Minibinder design against the thiamine biosynthesis protein ThiS

The most distinctive residue of the site is an acid, a strand glutamate of the target with a leucine two places further along the same strand. A binder helix crossing here has to answer a negative charge and cover a greasy side chain almost in the same step. The target is ThiS from Calderihabitans maritimus, a member of a family of small sulfur carrier proteins used in making thiamine. The binder is a 91-residue helical minibinder.

Target sequence: MKVTVNGKVVELRQGMTVLEYLREKKVNPDGVIVVYNSDVLNREDWDATVLKEEDTVEILTMMGGG

Starting design: QRERRALAFLLSLVMVVLRLMEREVKSPEDRRISKKTVKKFMRLARKLYDSSDGSGISEPEFRRLQAVLEEAANSGESFEELKRRLRALVQ

Modelled complex:
């Protein structure tokens, strides 16, 4: 299945969740905001959100902790 | 150092908005941005700002982004013009 992540098309297995994608990419969950199909996806919804053909995901890194 | 963090996050926010808007503007017949599209992305920009909770974007910086988007909604300017104006915010 093809999904666009940060403007780049990637091939993913069927049934992969947003949480699983973030884990495979070793993304720090405390440091990012996820936009799923143009809507902010709350962290509590990551494991229930199954990626589908032609979905878009934007991952914004918060630079920050102070 | 907070100013550097704010600029980096503002850049990320602008780039996400631009990428998503560009996908919507890819309609073959329409090079102008509809008011509906601009309002959608103003709402997204607001959600991203609110979700960042202390990522360091100042209120003036966020209001400049809002102003650019609001002007686009009112003027009917092209996506290329809007893209130039948004990129200027982060330079």
């Amino acid at each position: 299945m093809k999904v666009t992540v940060n403007g780049k098309v990637v091939e993913l297995r069927q049934g992969m969740t947003v949480l699983e994608y973030l884990r495979e990419k070793k993304v720090n969950p405390d440091g990012v905001i996820v936009v799923y199909n143009s809507d902010v996806l709350n962290r509590e919804d990551w494991d229930a959100t199954v990626l589908k053909e032609e979905d878009t995901v934007e991952i914004l890194t918060m630079m920050g902790g102070g | 150092q907070r100013e550097r963090r704010a600029l980096a996050f503002l850049l990320s926010l602008v780039m996400v908005v631009l990428r998503l808007m560009e996908r919507e503007v890819k309609s073959p017949e329409d090079r102008r941005i509809s008011k509906k599209t601009v309002k959608k992305f103003m709402r997204l920009a607001r959600k991203l700002y609110d979700s960042s909770d202390g990522s360091g974007i100042s209120e003036p910086e966020f209001r400049r982004l809002q102003a650019v988007l609001e002007e686009a909604a009112n003027s009917g300017e092209s996506f290329e013009e809007l893209k130039r104006r948004l990129r200027a915010l982060v330079q």

The glutamate is E58 and the leucine L60. Around them lie strand residues I33 and V35, the loop residues S38, D39 and V40, a second loop with N6, and M62 just past the strand. In the starting model, helix 1 of the binder set F9 against I33, L60 and M62, and V16 against E58 and L60. Its R19 formed a salt bridge with E58 and lay against N6, while L20 touched S38 and E58 and R23 touched T56. Helix 2 placed L44 on V35, L48 on L60, S51 on I33, and K47 on V40 and in a salt bridge with D39. The structures and the binding outcomes in this document are all computed predictions, not measurements, and would need experiments to confirm them.

Trial 1. Two mutations were made together in the binder: L to I at position 20 and K to P at position 40. L20, on helix 1, lay against the target's S38 and E58; K40, on helix 2, made only slight contact with S38. The double mutant ranked far worse, and the starting design remained the working design. The model no longer settled on a reliable arrangement, so no new contacts could be read. Proline tends to disrupt a helix, which may have contributed, but the two changes cannot be separated here.

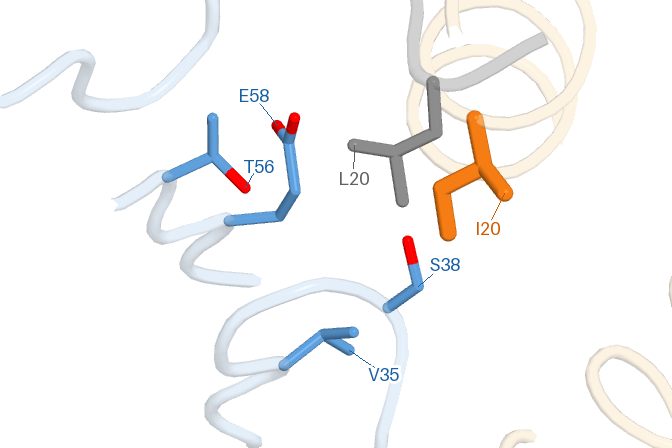
L to I at position 20, with the old side chain in gray, the new one in orange and target residues V35, S38, T56 and E58 in blue. Here and below, any dashes link polar atoms that lie close in one sampled model; a bond that most other predictions lack is treated as absent in the text.

Trial 2. The mutations were S to T at position 12 and L to Q at position 48. S12, on helix 1, just reached the target's L60, and L48, on helix 2, rested on the same leucine. Predicted binding was greatly reduced, and the pair was dropped. The complex was not modelled with confidence. Putting a polar glutamine where a greasy side chain had covered L60 is a plausible cause, though the threonine was not tested apart from it.

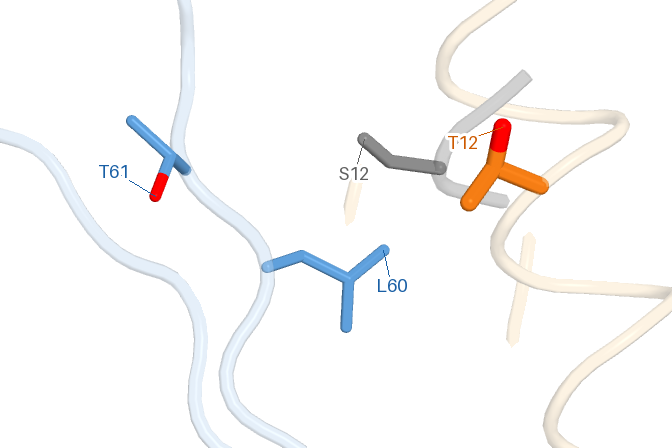
S to T at position 12, laid onto the earlier design's pose, with target residues L60 and T61.

Trial 3. R to F at position 5 was combined with L to I at position 44. R5, near the start of helix 1, brushed the target's tail at M63, G64 and G65; L44, on helix 2, sat on V35. The variant was predicted to destabilize the complex strongly, and the working design stayed as it was. With no dependable pose, the contacts do not show which mutation did the harm, or how.

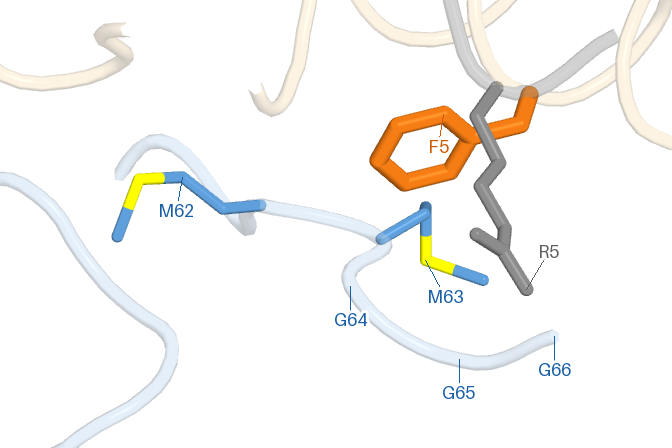
R to F at position 5, with target residues M62, M63, G64, G65 and G66.

Trial 4. Both mutations fell on helix 1: L to V at position 13 and V to F at position 16. L13 had only grazed the target's L60, whereas V16 lay firmly against E58 and L60. This variant was expected to be a much weaker binder and was not kept. Its placement on the target was too uncertain to interpret. The bulk of phenylalanine may have been too much for the space V16 had filled, but L13 changed at the same time.

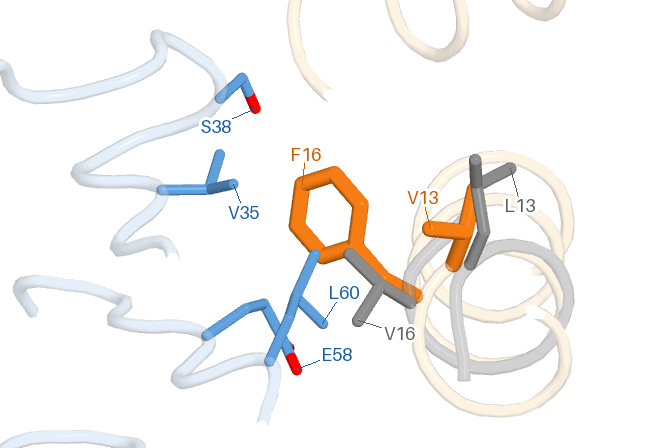
V to F at position 16 and L to V at position 13, with target residues V35, S38, E58 and L60.

Trial 5. A single mutation, K to R at position 47, was tried on helix 2. K47 formed a salt bridge with the target's D39 and rested on V40. Predicted binding was essentially unchanged, and the lysine was retained. In the model R47 still lay on V40 and made a hydrogen bond to that residue's backbone, while the salt bridge was no longer seen. Both side chains are long and positively charged, which probably explains why they ranked alike.

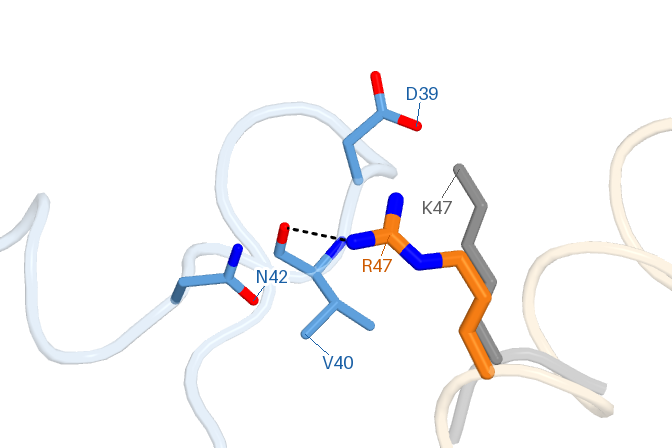
K to R at position 47, with target residues D39, V40 and N42.

Trial 6. Position 48 on helix 2 was changed from L to I. L48 had covered the target's L60. The variant ranked better, and I48 was carried into the working design. The new side chain lay on V35 instead of L60, and the neighbouring L44 gained a contact with S38. Isoleucine is as greasy as leucine but differently shaped, so a better fit beside V35 is a reasonable inference, though the contacts do not prove it.

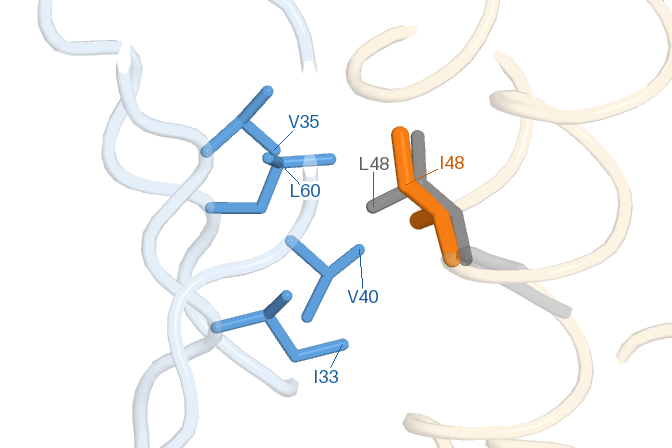
L to I at position 48, with target residues I33, V35, V40 and L60.

Trial 7. The next mutation was L to F at position 44, one helical turn before I48. L44 now touched V35, S38 and D39 of the target. The phenylalanine was predicted to destabilize the complex by a wide margin, so L44 stayed. No trustworthy pose came out of the modelling. The larger, flat aromatic ring probably did not fit the space that leucine had occupied.

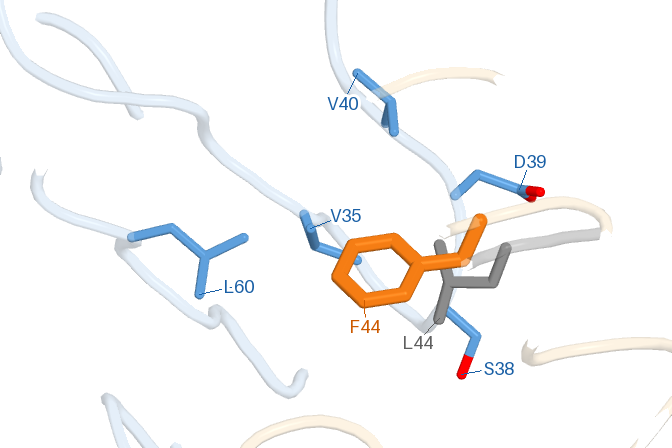
L to F at position 44, with target residues V35, S38, D39, V40 and L60.

Trial 8. L to I at position 20 was made on its own, in the design that now carried I48. L20 lay against the target's S38 and E58. The variant ranked worse, by a clear but not extreme step, and L20 was kept. I20 held its contact with S38 but lost the one with E58. R23 gained a hydrogen bond to T56, while L44 lost its contacts with V35 and S38. The altered shape seems to have cost greasy contact on both helices, and the added hydrogen bond did not make up for it.

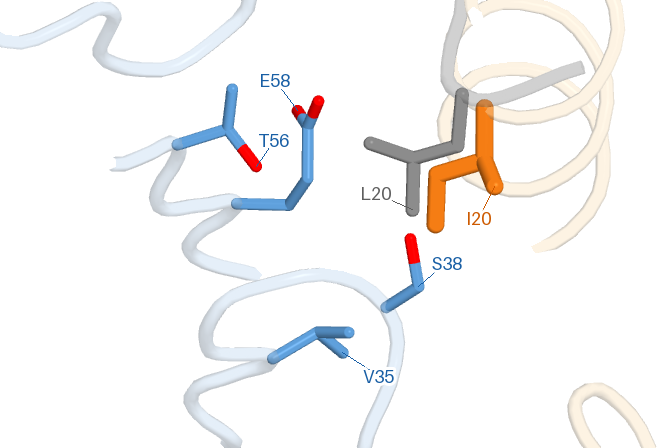
L to I at position 20, with target residues V35, S38, T56 and E58.

Trial 9. K to R at position 47 was tested again, now beside I48. K47 paired with the target's D39 and rested on V40. Predicted binding was about the same as before, and the working design kept its lysine. R47 reproduced both contacts, the salt bridge with D39 and the packing on V40. Conserved charge and similar length are the likely reason.

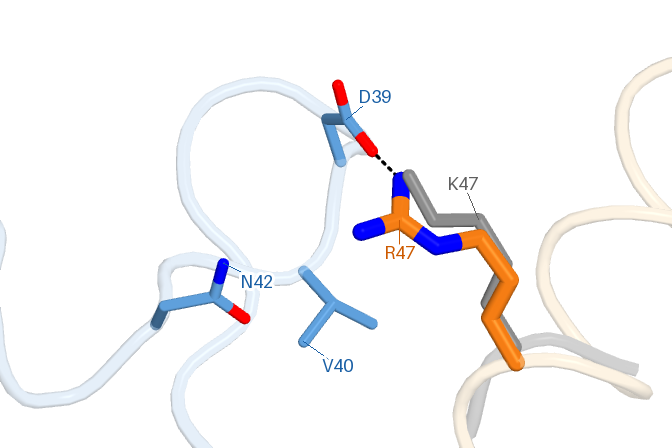
K to R at position 47, with target residues D39, V40 and N42.

Trial 10. On helix 1, R was changed to K at position 19. R19 formed the salt bridge with the target's E58 and also lay against N6. The lysine variant was expected to be a far weaker binder, and the arginine remained. The predicted complex lost its definition, leaving no contacts to compare. Since lysine carries the same charge, charge alone was evidently not enough in the model; arginine's larger, flatter head group may be what served E58 and N6 together.

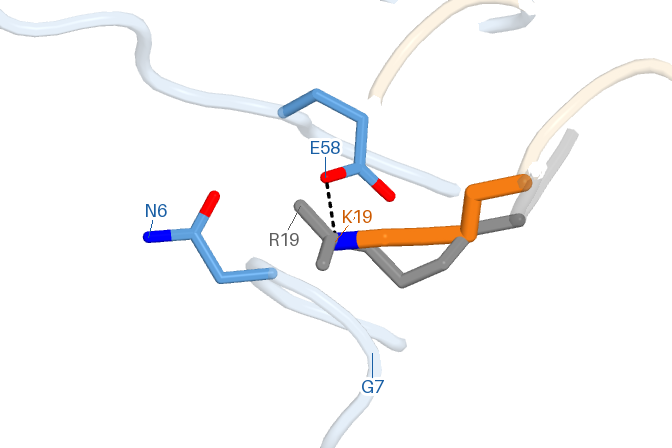
R to K at position 19, with target residues N6, G7 and E58.

Trial 11. S to Q at position 12 was a single mutation on helix 1. S12 rested on the target's L60 and made no hydrogen bond. The glutamine variant was predicted to stabilize the complex by a large margin, and Q12 entered the working design. It kept the contact with L60 and added a hydrogen bond to the backbone of T61. The longer polar side chain could probably reach a strand backbone that serine had left unanswered.

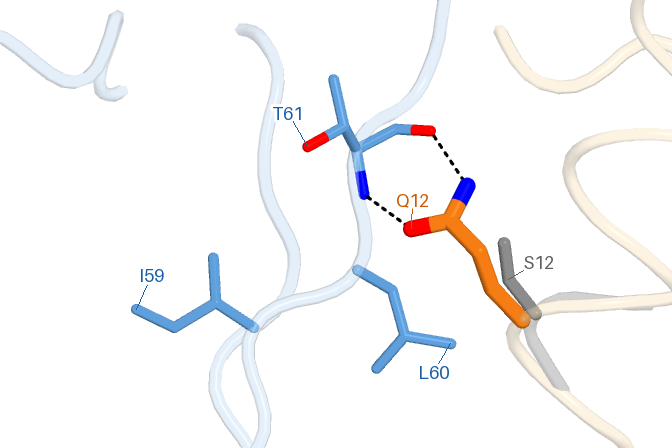
S to Q at position 12, with target residues I59, L60 and T61.

Trial 12. Two mutations on helix 1 were combined: Q to M at position 12 and L to E at position 20. Q12 touched L60 and hydrogen-bonded to the backbone of T61 in the target; L20 lay on S38 and E58. Predicted binding fell sharply, and neither change was kept. The model gave no clear account of how the two proteins would meet. A glutamate close to the target's own E58 should be repelled, but methionine also gave up a polar group, and the trial does not divide the blame.

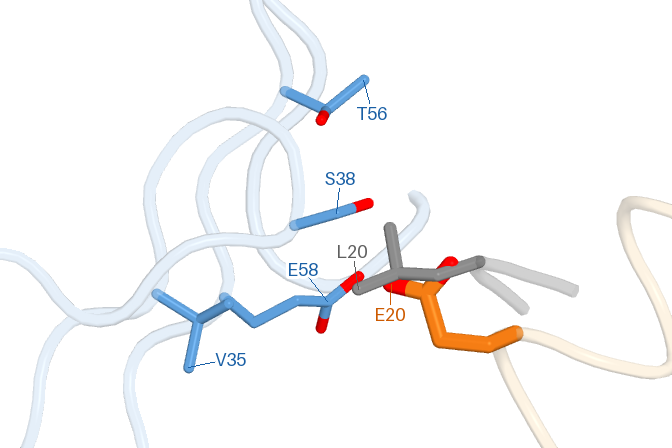
L to E at position 20, with target residues V35, S38, T56 and E58.

Trial 13. L to D at position 44 was tried alone on helix 2. L44 touched V35, S38 and D39 of the target. The variant ranked far worse and was set aside. D44 made only a faint contact with S38, and on helix 1 L20 lost its contact with E58 while R19 came to pack against that residue. A short, negatively charged side chain is poorly suited to covering V35, and it also sits near the like charge of D39.

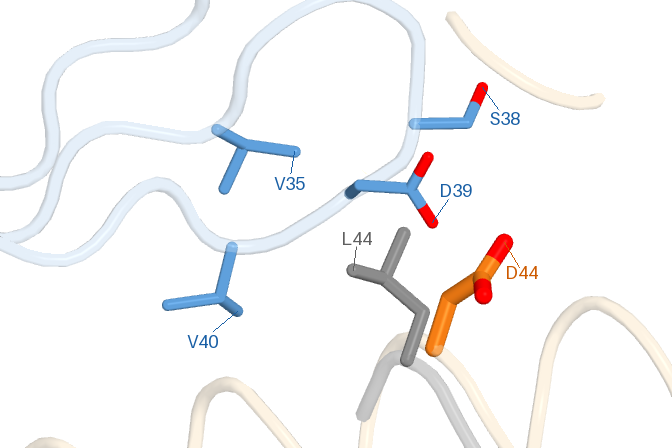
L to D at position 44, with target residues V35, S38, D39 and V40.

Trial 14. The mutations were Q to S at position 1, in the loop that begins the chain, and E to R at position 80, on helix 4. Neither original residue had a lasting contact with the target. The pair ranked better, and both mutations joined the working design. S1 and R80 did not touch the target either. Elsewhere, R23 gained a hydrogen bond to the backbone of E54, and S55 came to rest on M62. The contacts do not explain how such distant changes led to this, nor which of the two mattered.

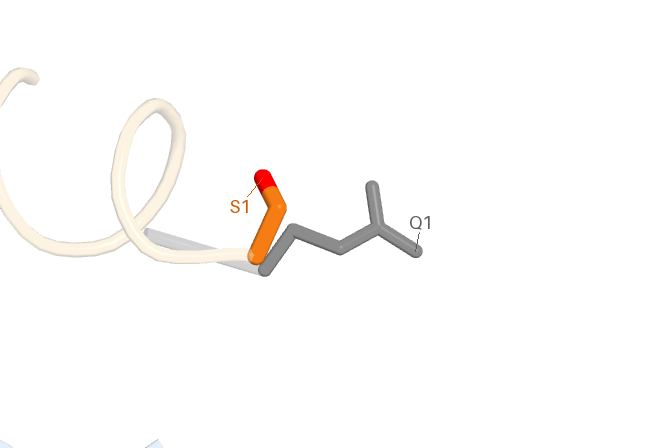
Q to S at position 1, where no target residue is close enough to be drawn.

Trial 15. K to R at position 47 was paired with E to R at position 59, on helix 3. K47 held its salt bridge with the target's D39, and E59 had no steady contact with the target. Predicted binding was unchanged to any useful degree, and neither mutation was adopted. R47 kept the salt bridge, lay on V40 and hydrogen-bonded to its backbone; R59 remained away from the target. The extra contacts of arginine brought no visible gain, perhaps because the main charge pairing was already in place.

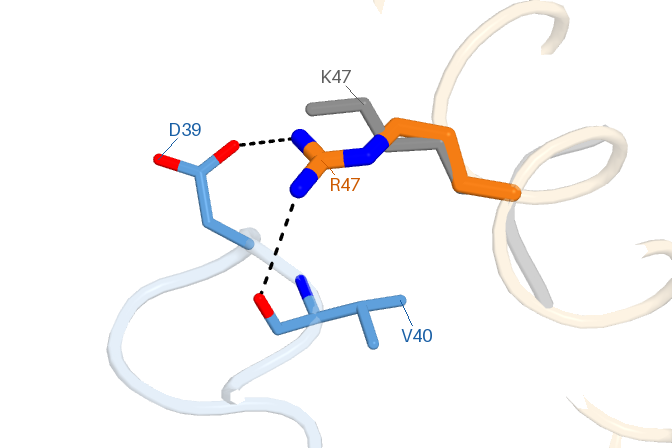
K to R at position 47, with target residues D39 and V40.

Trial 16. The same K to R mutation at position 47 was then made without any partner. As before, K47 formed a salt bridge with the target's D39. The variant ranked level with the working design, which was left alone. R47 preserved the salt bridge and added packing on V40. Either positive side chain appears to satisfy D39 in the model.

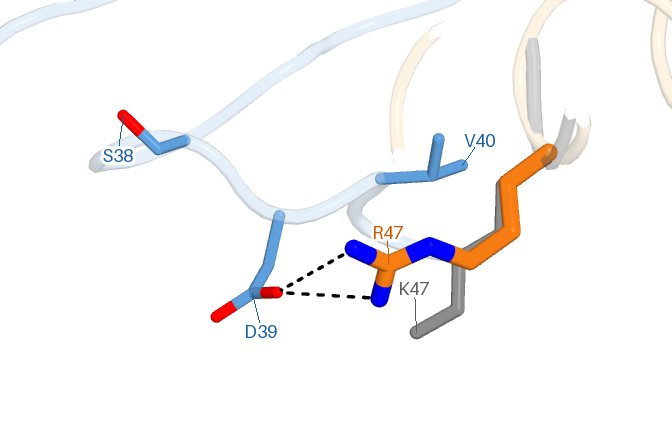
K to R at position 47, with target residues S38, D39 and V40.

Trial 17. Q to H at position 12 changed the helix 1 residue that lay on the target's L60 and hydrogen-bonded to the backbone of T61. The histidine variant was predicted to destabilize the complex severely, and Q12 was kept. H12 still touched L60, but the hydrogen bond to T61 was gone; R19 also gained a contact with G7. Losing that bond is the likeliest reason, since contact with L60 alone did not preserve the ranking.

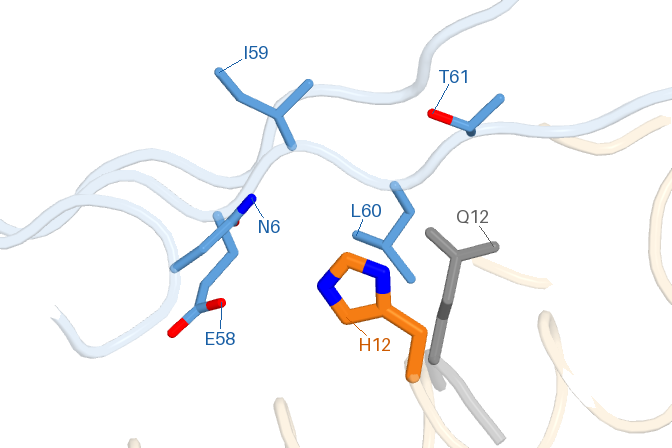
Q to H at position 12, with target residues N6, E58, I59, L60 and T61.

The best design overall was the one formed in trial 14. It differs from the start by S to Q at position 12, L to I at position 48, Q to S at position 1 and E to R at position 80, and it was expected to be a far stronger binder than the starting design.

Final design: SRERRALAFLLQLVMVVLRLMEREVKSPEDRRISKKTVKKFMRLARKIYDSSDGSGISEPEFRRLQAVLEEAANSGESFRELKRRLRALVQ

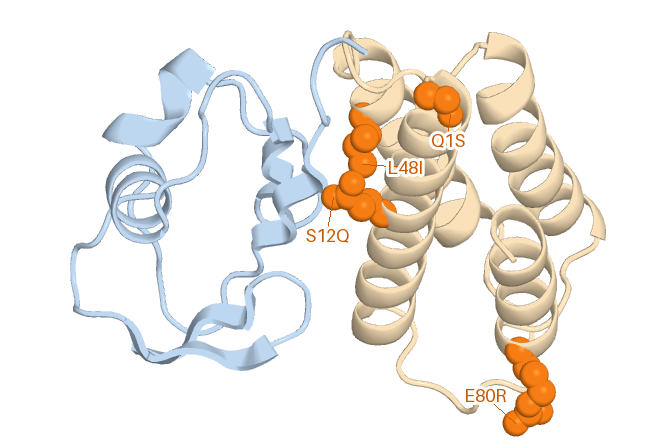
The whole final complex, with the target in pale blue, the binder in pale orange and the side chains that differ from the start as orange spheres.

What the predictions favor on this target is a pair of helices that cover its greasy strand residues and answer the polar groups beside them. On helix 1, position 12 favors glutamine, which can rest on L60 and also hydrogen-bond to the backbone of T61; serine and histidine, which made no such bond, both ranked far behind it. Position 19 favors arginine against E58 and N6, and lysine was no substitute despite its equal charge. Position 20 favors leucine over isoleucine. Glutamate there is best avoided next to E58, although it was tried only together with another mutation.

On helix 2, position 44 favors leucine against V35, S38 and D39. A bulky aromatic and a short acid both failed there in the predictions, while isoleucine was tried only in company and remains unsettled. Position 48 favors isoleucine on V35, and a polar glutamine looks risky, again with doubt because it came with a second change. Position 47 needs a long positive side chain for D39, and lysine and arginine served equally well. F9, V16 and S51 complete the modelled contact with I33, L60 and M62, but F9 and S51 were never varied and V16 changed only alongside L13, so their importance is inferred from contacts alone. Finally, changes far from the target can still shift the predicted ranking, as those at positions 1 and 80 did together, for reasons the contacts leave open.